Interviewer: The target is a DUF4352 domain-containing protein from Raineyella antarctica: MEMDVPPSVMPADLIPAGLDTSGSGTKWGFISAQGAVGVFRLPSEESDYCKKANAHLKKSYTVNKLDGFTPYKCVTVAVDNRQGQGTVNMYGLQLLDSEGKAYDSVGLSDDKGWMYSGKNYEGGDTTVYNEGVELSNSGNEFYLNPGAKGKKTLFFKEIPANPAHVWVMPNGGFEQVEAMPVGEL

The starting minibinder is: SSAGIDIPAEVLKVAKEEGLAKKVSAQNKRELANLLMDAKQVFKLTDEQAKELTRRAVIKVFGPIKEGGKILTKKEQRKAIEELVKEIKAE

Folding the sequences together gives this model.
Amino acid sequence: MEMDVPPSVMPADLIPAGLDTSGSGTKWGFISAQGAVGVFRLPSEESDYCKKANAHLKKSYTVNKLDGFTPYKCVTVAVDNRQGQGTVNMYGLQLLDSEGKAYDSVGLSDDKGWMYSGKNYEGGDTTVYNEGVELSNSGNEFYLNPGAKGKKTLFFKEIPANPAHVWVMPNGGFEQVEAMPVGEL
Amino acid sequence: SSAGIDIPAEVLKVAKEEGLAKKVSAQNKRELANLLMDAKQVFKLTDEQAKELTRRAVIKVFGPIKEGGKILTKKEQRKAIEELVKEIKAE
Repeated sequence: MEMDVPPSVMPADLIPAGLDTSGSGTKWGFISAQGAVGVFRLPSEESDYCKKANAHLKKSYTVNKLDGFTPYKCVTVAVDNRQGQGTVNMYGLQLLDSEGKAYDSVGLSDDKGWMYSGKNYEGGDTTVYNEGVELSNSGNEFYLNPGAKGKKTLFFKEIPANPAHVWVMPNGGFEQVEAMPVGEL
Repeated sequence: SSAGIDIPAEVLKVAKEEGLAKKVSAQNKRELANLLMDAKQVFKLTDEQAKELTRRAVIKVFGPIKEGGKILTKKEQRKAIEELVKEIKAE
């Protein structure tokens, strides 16, 4: 009789009741080194903030005549830090495909078109630039203290169809934990 | 003080001293401050080490904008901070 090794999953009973995000994708879960619990879906439903960010970025490329527009692909992460012992900022995700290629989440400002100015604060066209400032200032700020819950949108330029490994960076990329598909109870 | 260093305030102070305050968005300053607070927690930095890390990080991360470049990306900021922590601990 062959010995079977079951796939690695995160037991669903480790996920606080009701902790989820919108979407039809596979649910992934993680527990940070400090005890925060998070979930997300791959693929994720596009949040309203993600839609606004992409609309702004597209407008910026058009108005400023920039080449190479690529929309963000977004993942919403829900975090329950009620049992956690440290803060969580949800710095990002790193997805690895089966060949070991890494796909990192990015900051909005990593794209050249985000708040593109050239010389716009020296009398140039500031309308599109100021829209970016407003989105950045009213945006997806997340610094989750122990005892709290929250959601954050993370941004990618590319997400592999079948990630082999999913690494979560809840604390500025200085700690990494592996997420697993959430199993059944 | 018992509260320790106010890293967000220190980021703003250094950015102003370096002529960067109006060139860098509030979100970018907040994100760098959060990253520095995470580094202080993870690497167990003293208040004085965190203050020096903050000074060096603001200059390194935001400084390129003075020369027509862009601030460092999220990945570059993380790597820069890791390198700066190593340097500061060796001093």

Designer: All structures and binding outcomes here are computed predictions, not laboratory measurements.

Interviewer: How does a binder with R to K at position 78 compare with the starting design?

Designer: It is predicted to bind far more tightly. In the binder's helix 4, R78 rests against target Y91, G173 and F174. Lysine keeps the F174 contact and forms a hydrogen bond to the G173 backbone, probably because its shorter side chain places the charged tip better against that loop. This mutant becomes the template, the design that further swaps build on.

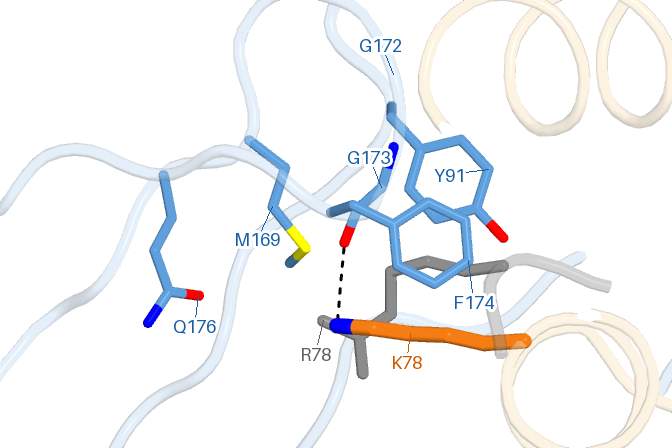
R to K at position 78, with the old side chain gray, the new one orange and target residues, including Y91, G173 and F174, blue. Only one of the repeated predictions is pictured each time, with dashes for its possible hydrogen bonds; the text goes by what most predictions agree on, which may be fewer bonds.

Interviewer: Is R to Q at position 30, with K to G at position 74, favourable or unfavourable?

Designer: Strongly unfavourable in the prediction, so the template stays. In helix 2, binder position 30 trades a salt bridge with target E141 for contact with Y143. In helix 4, K74 lies along target Y91, V106 and G107. Glycine loses that packing and a backbone hydrogen bond to D110, leaving a backbone bond to Y91, and may also loosen the helix. Either swap could be responsible.

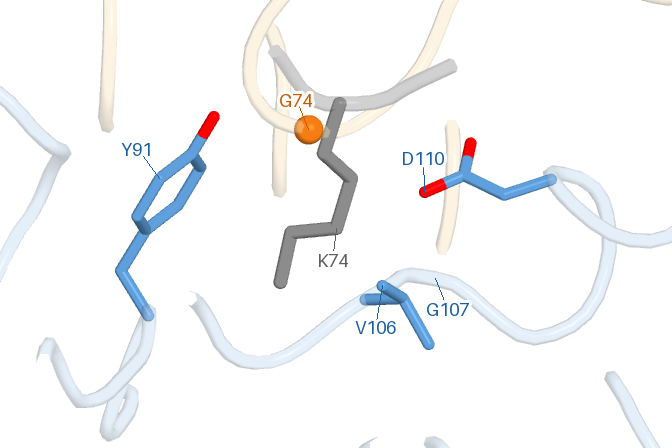
K to G at position 74, beside target Y91, V106, G107 and D110.

Interviewer: Is G to N at position 68 expected to enhance or reduce affinity?

Designer: It is expected to do neither, and is not kept. This binder loop glycine only grazes target G118, and asparagine finds no lasting contact, so little seems to be at stake.

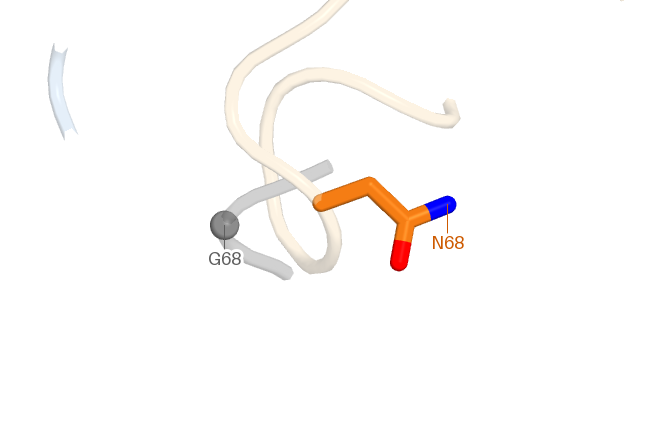
G to N at position 68, with the old binder overlaid on the new pose and no target residue near enough to draw.

Interviewer: Is K to H at position 23, with D to E at position 38, an improvement?

Designer: Yes, a predicted improvement, and this mutant becomes the template. Binder loop position 23 gives up a backbone hydrogen bond to target Y129 and settles against Y121. In helix 2, D38 already hydrogen bonds to the target backbone at G173, F174 and E175, and glutamate extends this to G172. Its extra reach may fit the carboxylate better to the loop's amides despite the like charge of E175, though the two swaps' effects cannot be separated.

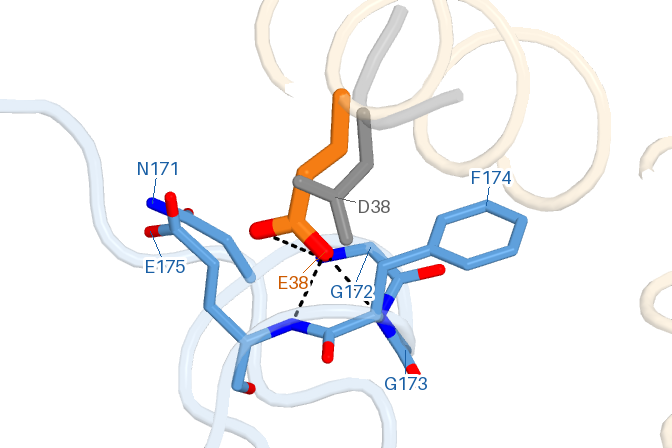
D to E at position 38, beside the target loop from N171 to E175.

Interviewer: What would you anticipate from K to R at position 70?

Designer: Essentially no change in predicted binding, so the template keeps lysine. In this binder loop, either residue touches target K112 and hydrogen bonds to the S109 backbone. Arginine exchanges a bond to the W114 backbone for one to that of D110, apparently an even trade.

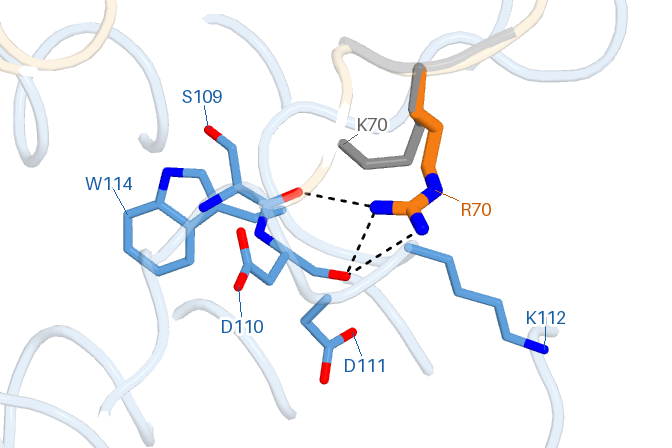
K to R at position 70, near target S109, D110, K112 and W114.

Interviewer: With T to I at position 73 and E to D at position 82, does the binder become less sticky?

Designer: Yes, it is modelled as much less sticky, and both swaps are dropped. Binder loop position 73 touches target D110 either way. In helix 4, E82 leans on target F174, which the shorter aspartate hardly reaches. That lost packing is a plausible cause, but a greasy isoleucine beside the charged D110 could also contribute.

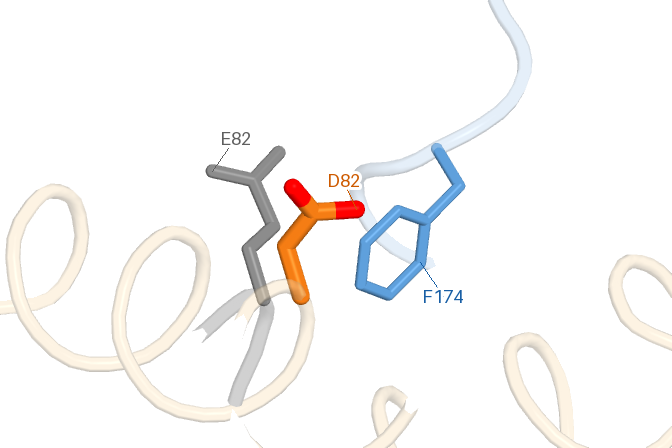
E to D at position 82, beside target F174.

Interviewer: How does a mutant with L to M at position 35, K to R at position 70 and T to K at position 73 compare with the template?

Designer: It is predicted to bind more tightly, and all three swaps enter the template. In the binder's helix 2, M35 keeps leucine's contact with target Y91 but loses G172 and F174. R70 again bonds to the target backbone at S109 and D110, which was neutral alone. K73 touches target D110 as threonine did, now with a complementary charge that may help, although no salt bridge appears. The contacts do not clearly explain the gain.

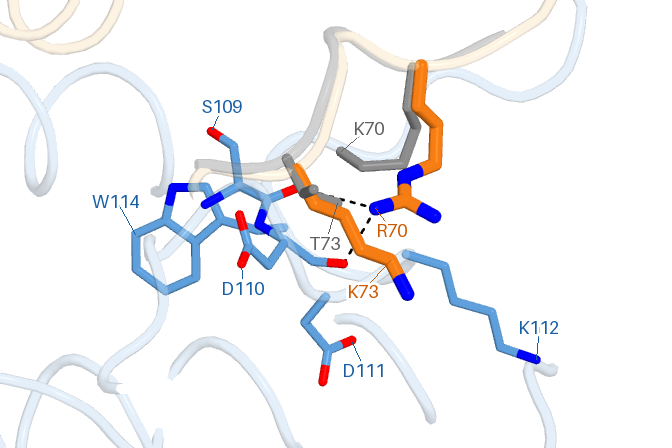
K to R at position 70 and T to K at position 73, near target S109, D110 and K112.

Interviewer: Is Q to R at position 27, with K to R at position 73, favourable or unfavourable?

Designer: Neither; it looks neutral in the prediction, and the template stands. In the binder's helix 2, R27 keeps the contact with target S136, reaches L108 and hydrogen bonds to Y49. R73 preserves the positive charge against target D110. Added contacts do not necessarily make a better design.

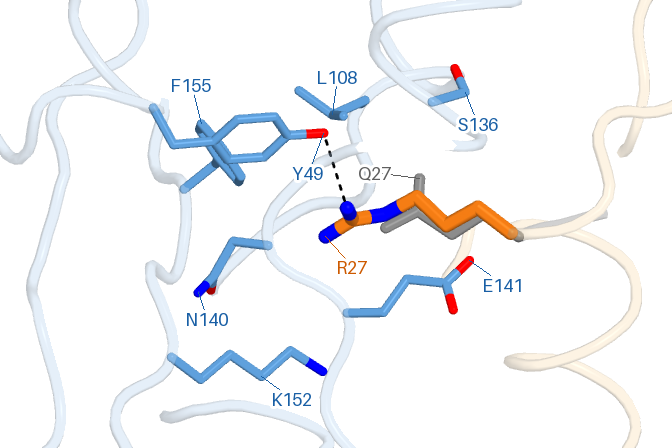
Q to R at position 27, near target Y49, L108 and S136.

Interviewer: Should M to Y at position 35, with F to H at position 43, enhance or reduce affinity?

Designer: It is expected to reduce affinity sharply, so neither swap stays. In the template's helix 2, M35 meets target Y91 and F43 meets target F174. The mutant cannot be placed reliably on the target, so its contacts are unknown. Tyrosine may crowd the site, or histidine may be too polar a partner for F174.

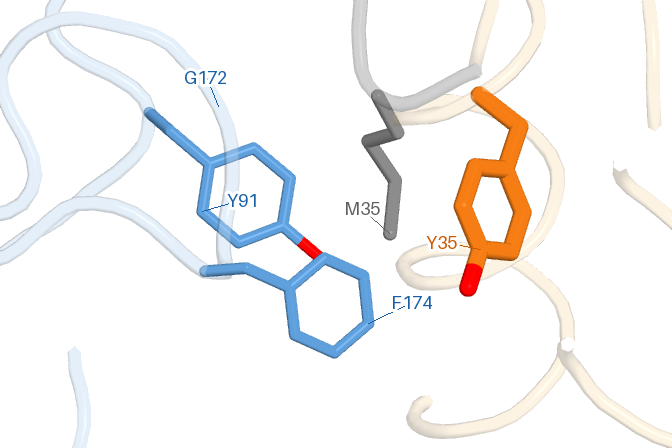
M to Y at position 35, with target Y91, G172 and F174.

Interviewer: Is F to M at position 43 an improvement on its own?

Designer: No, it is predicted to be on par, and the template keeps F43. Methionine also lies against target F174, which suggests that this position can use a hydrophobic side chain without an aromatic ring.

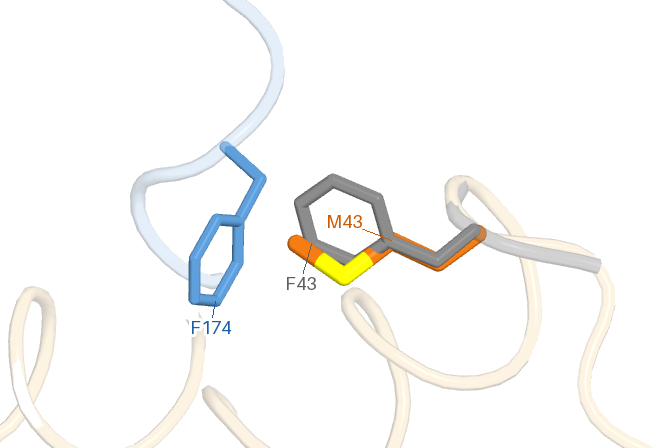
F to M at position 43, beside target F174.

Interviewer: What would you anticipate from N to I at position 34, E to R at position 38 and K to I at position 78?

Designer: A steep decline in predicted binding, so the template is unchanged. In helix 2, binder I34 keeps the contact with target N89 and adds Y143. R38 gains a salt bridge to target E175 but loses glutamate's hydrogen bonds to the loop backbone. I78 touches target Y91, G173 and F174, yet its side chain cannot bond to G173. The lost hydrogen bonds probably outweigh the gains, though no swap is isolated.

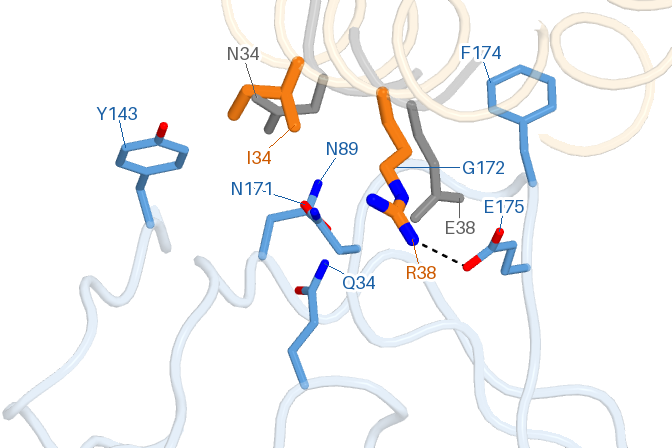
E to R at position 38 and N to I at position 34, near target N89, Y143 and E175.

Interviewer: Does the binder get less sticky with E to N at position 38, K to E at position 74 and K to M at position 78?

Designer: Yes, far less sticky by prediction, and the mutant is set aside. No trustworthy bound arrangement emerges. In the template, E38 and K78 bond to the target loop around G173, while K74 bonds to the target Y91 backbone. Altering all three charges may undo those attachments.

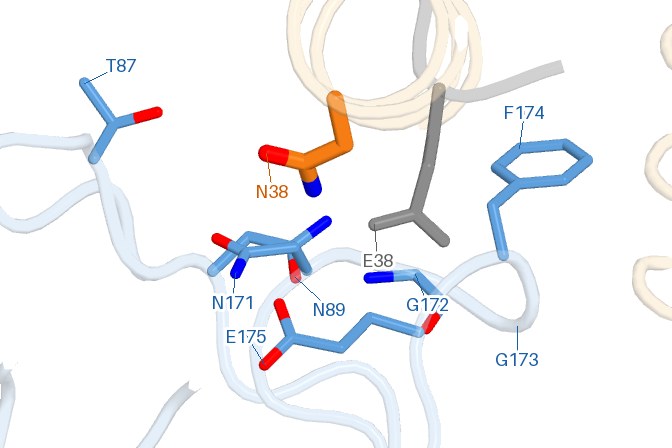
E to N at position 38, with target N89 and N171 through E175.

Interviewer: How does binding compare after E to W at position 38, F to L at position 43 and K to E at position 66?

Designer: It is computed to be far weaker, so the template stays. Again the placement is too uncertain to give contacts. Binder K66, in helix 3, only brushes target Y121, and leucine keeps position 43 hydrophobic. I most suspect the bulky tryptophan, which cannot reproduce glutamate's bonds to the target loop, but the other swaps may share the blame.

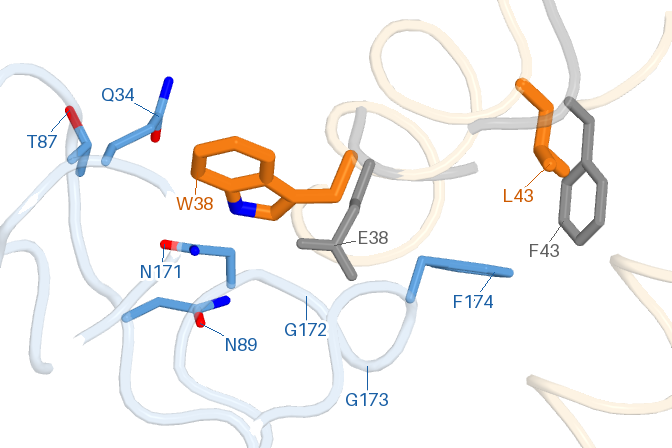
E to W at position 38 and F to L at position 43, with target N89 and N171 through F174.

Interviewer: Is V to I at position 24, with A to R at position 26, favourable or unfavourable?

Designer: The pair is predicted to be neutral and is not carried forward. Binder loop residue V24 skims target M115, while isoleucine has no consistent partner. In helix 2, R26 keeps alanine's backbone bond to target N137, adds bonding and packing there, and forms a salt bridge with E141. The cost of immobilising and dehydrating arginine may cancel the benefit.

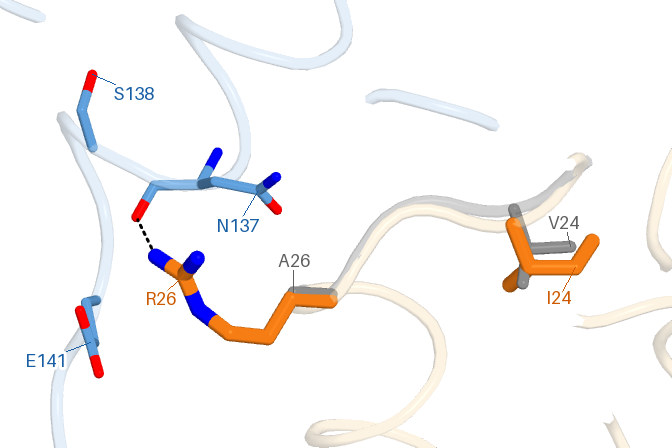
A to R at position 26 and V to I at position 24, with target N137, S138 and E141.

Interviewer: Would K to N at position 22, with A to Q at position 26, enhance or reduce affinity?

Designer: Neither is expected, so the template holds. Binder loop position 22 goes from no stable contact to a faint one with target Y129. Q26 adds packing against target N137 and keeps the backbone bond, which persists with every side chain tried here.

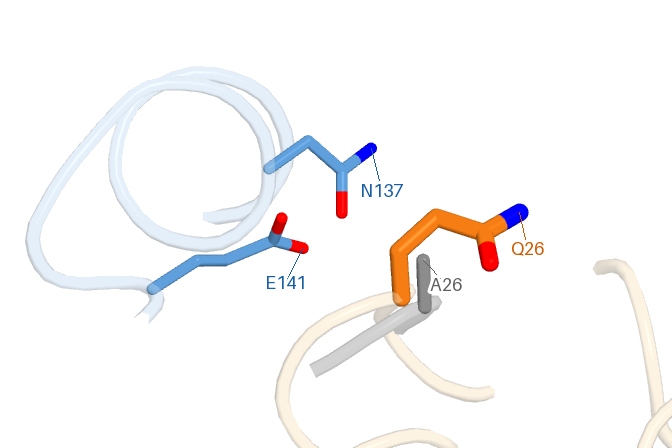
A to Q at position 26, near target N137 and E141.

Interviewer: Is E to A at position 38 an improvement?

Designer: No, it is a large predicted step backward, and E38 stays. Alanine touches only target N171, losing the hydrogen bonds to the backbone from G172 to E175. Binder K78 also loses its bond to target G173. This lone swap is the clearest evidence that the glutamate matters, probably by holding the loop where K78 can engage it too.

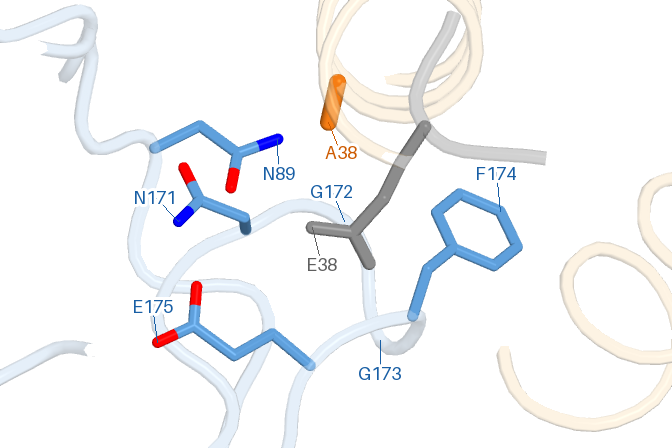
E to A at position 38, beside target N171 through E175.

Interviewer: What would you anticipate from Q to E at position 27 and K to I at position 75?

Designer: Essentially no change in modelled binding, and neither swap is adopted. Binder position 27 touches target S136 either way. In helix 4, I75 gives up lysine's salt bridge with target D104 and scarcely reaches Y91, so that bridge appears dispensable, at least in this pairing.

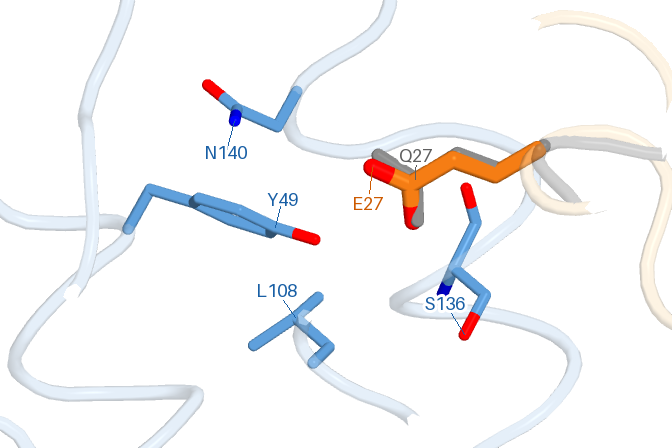
Q to E at position 27, near target Y49, L108, S136 and N140.

Interviewer: Which design is best overall?

Designer: The current template, predicted to bind far better than the start. It carries H23, M35, E38, R70, K73 and K78: SSAGIDIPAEVLKVAKEEGLAKHVSAQNKRELANMLMEAKQVFKLTDEQAKELTRRAVIKVFGPIKEGGRILKKKEQKKAIEELVKEIKAE

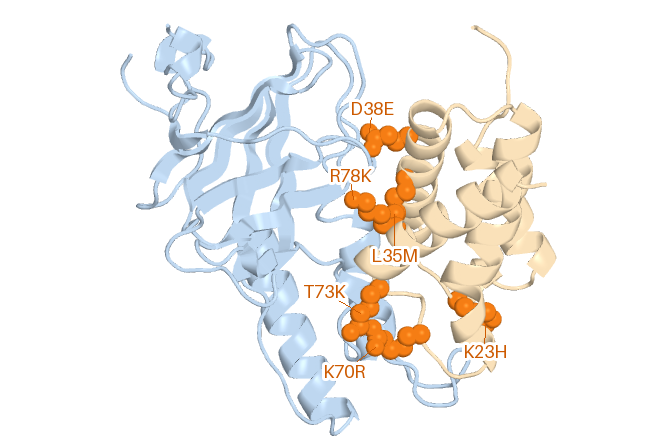
The final complex, with the target pale blue, the binder pale orange and side chains that differ from the start as orange spheres.

Interviewer: What does this target want from a binder?

Designer: Above all, the predictions favour hydrogen bonds to its loop backbone from G172 to E175, supplied by glutamate at binder position 38 and lysine at 78. They also favour surrounding target F174, here with binder A39, V42, I81, E82 and a hydrophobic residue at 43, either phenylalanine or methionine. In the best design, binder M35 and K74 cover target Y91, R70 and K73 lie by target D110, and H23 meets target Y121, though their individual contributions are uncertain.

The predictions argue against removing the carboxylate at binder position 38, even with target E175 so close. Less certainly, since these swaps come in combinations, they disfavour glycine or glutamate at 74, aspartate at 82, a hydrophobic residue at 78, and tyrosine at 35 with histidine at 43. Extra contacts from 26 and 27 bring no predicted gain, so the priority is bonding to the target loop's backbone and keeping its F174 covered.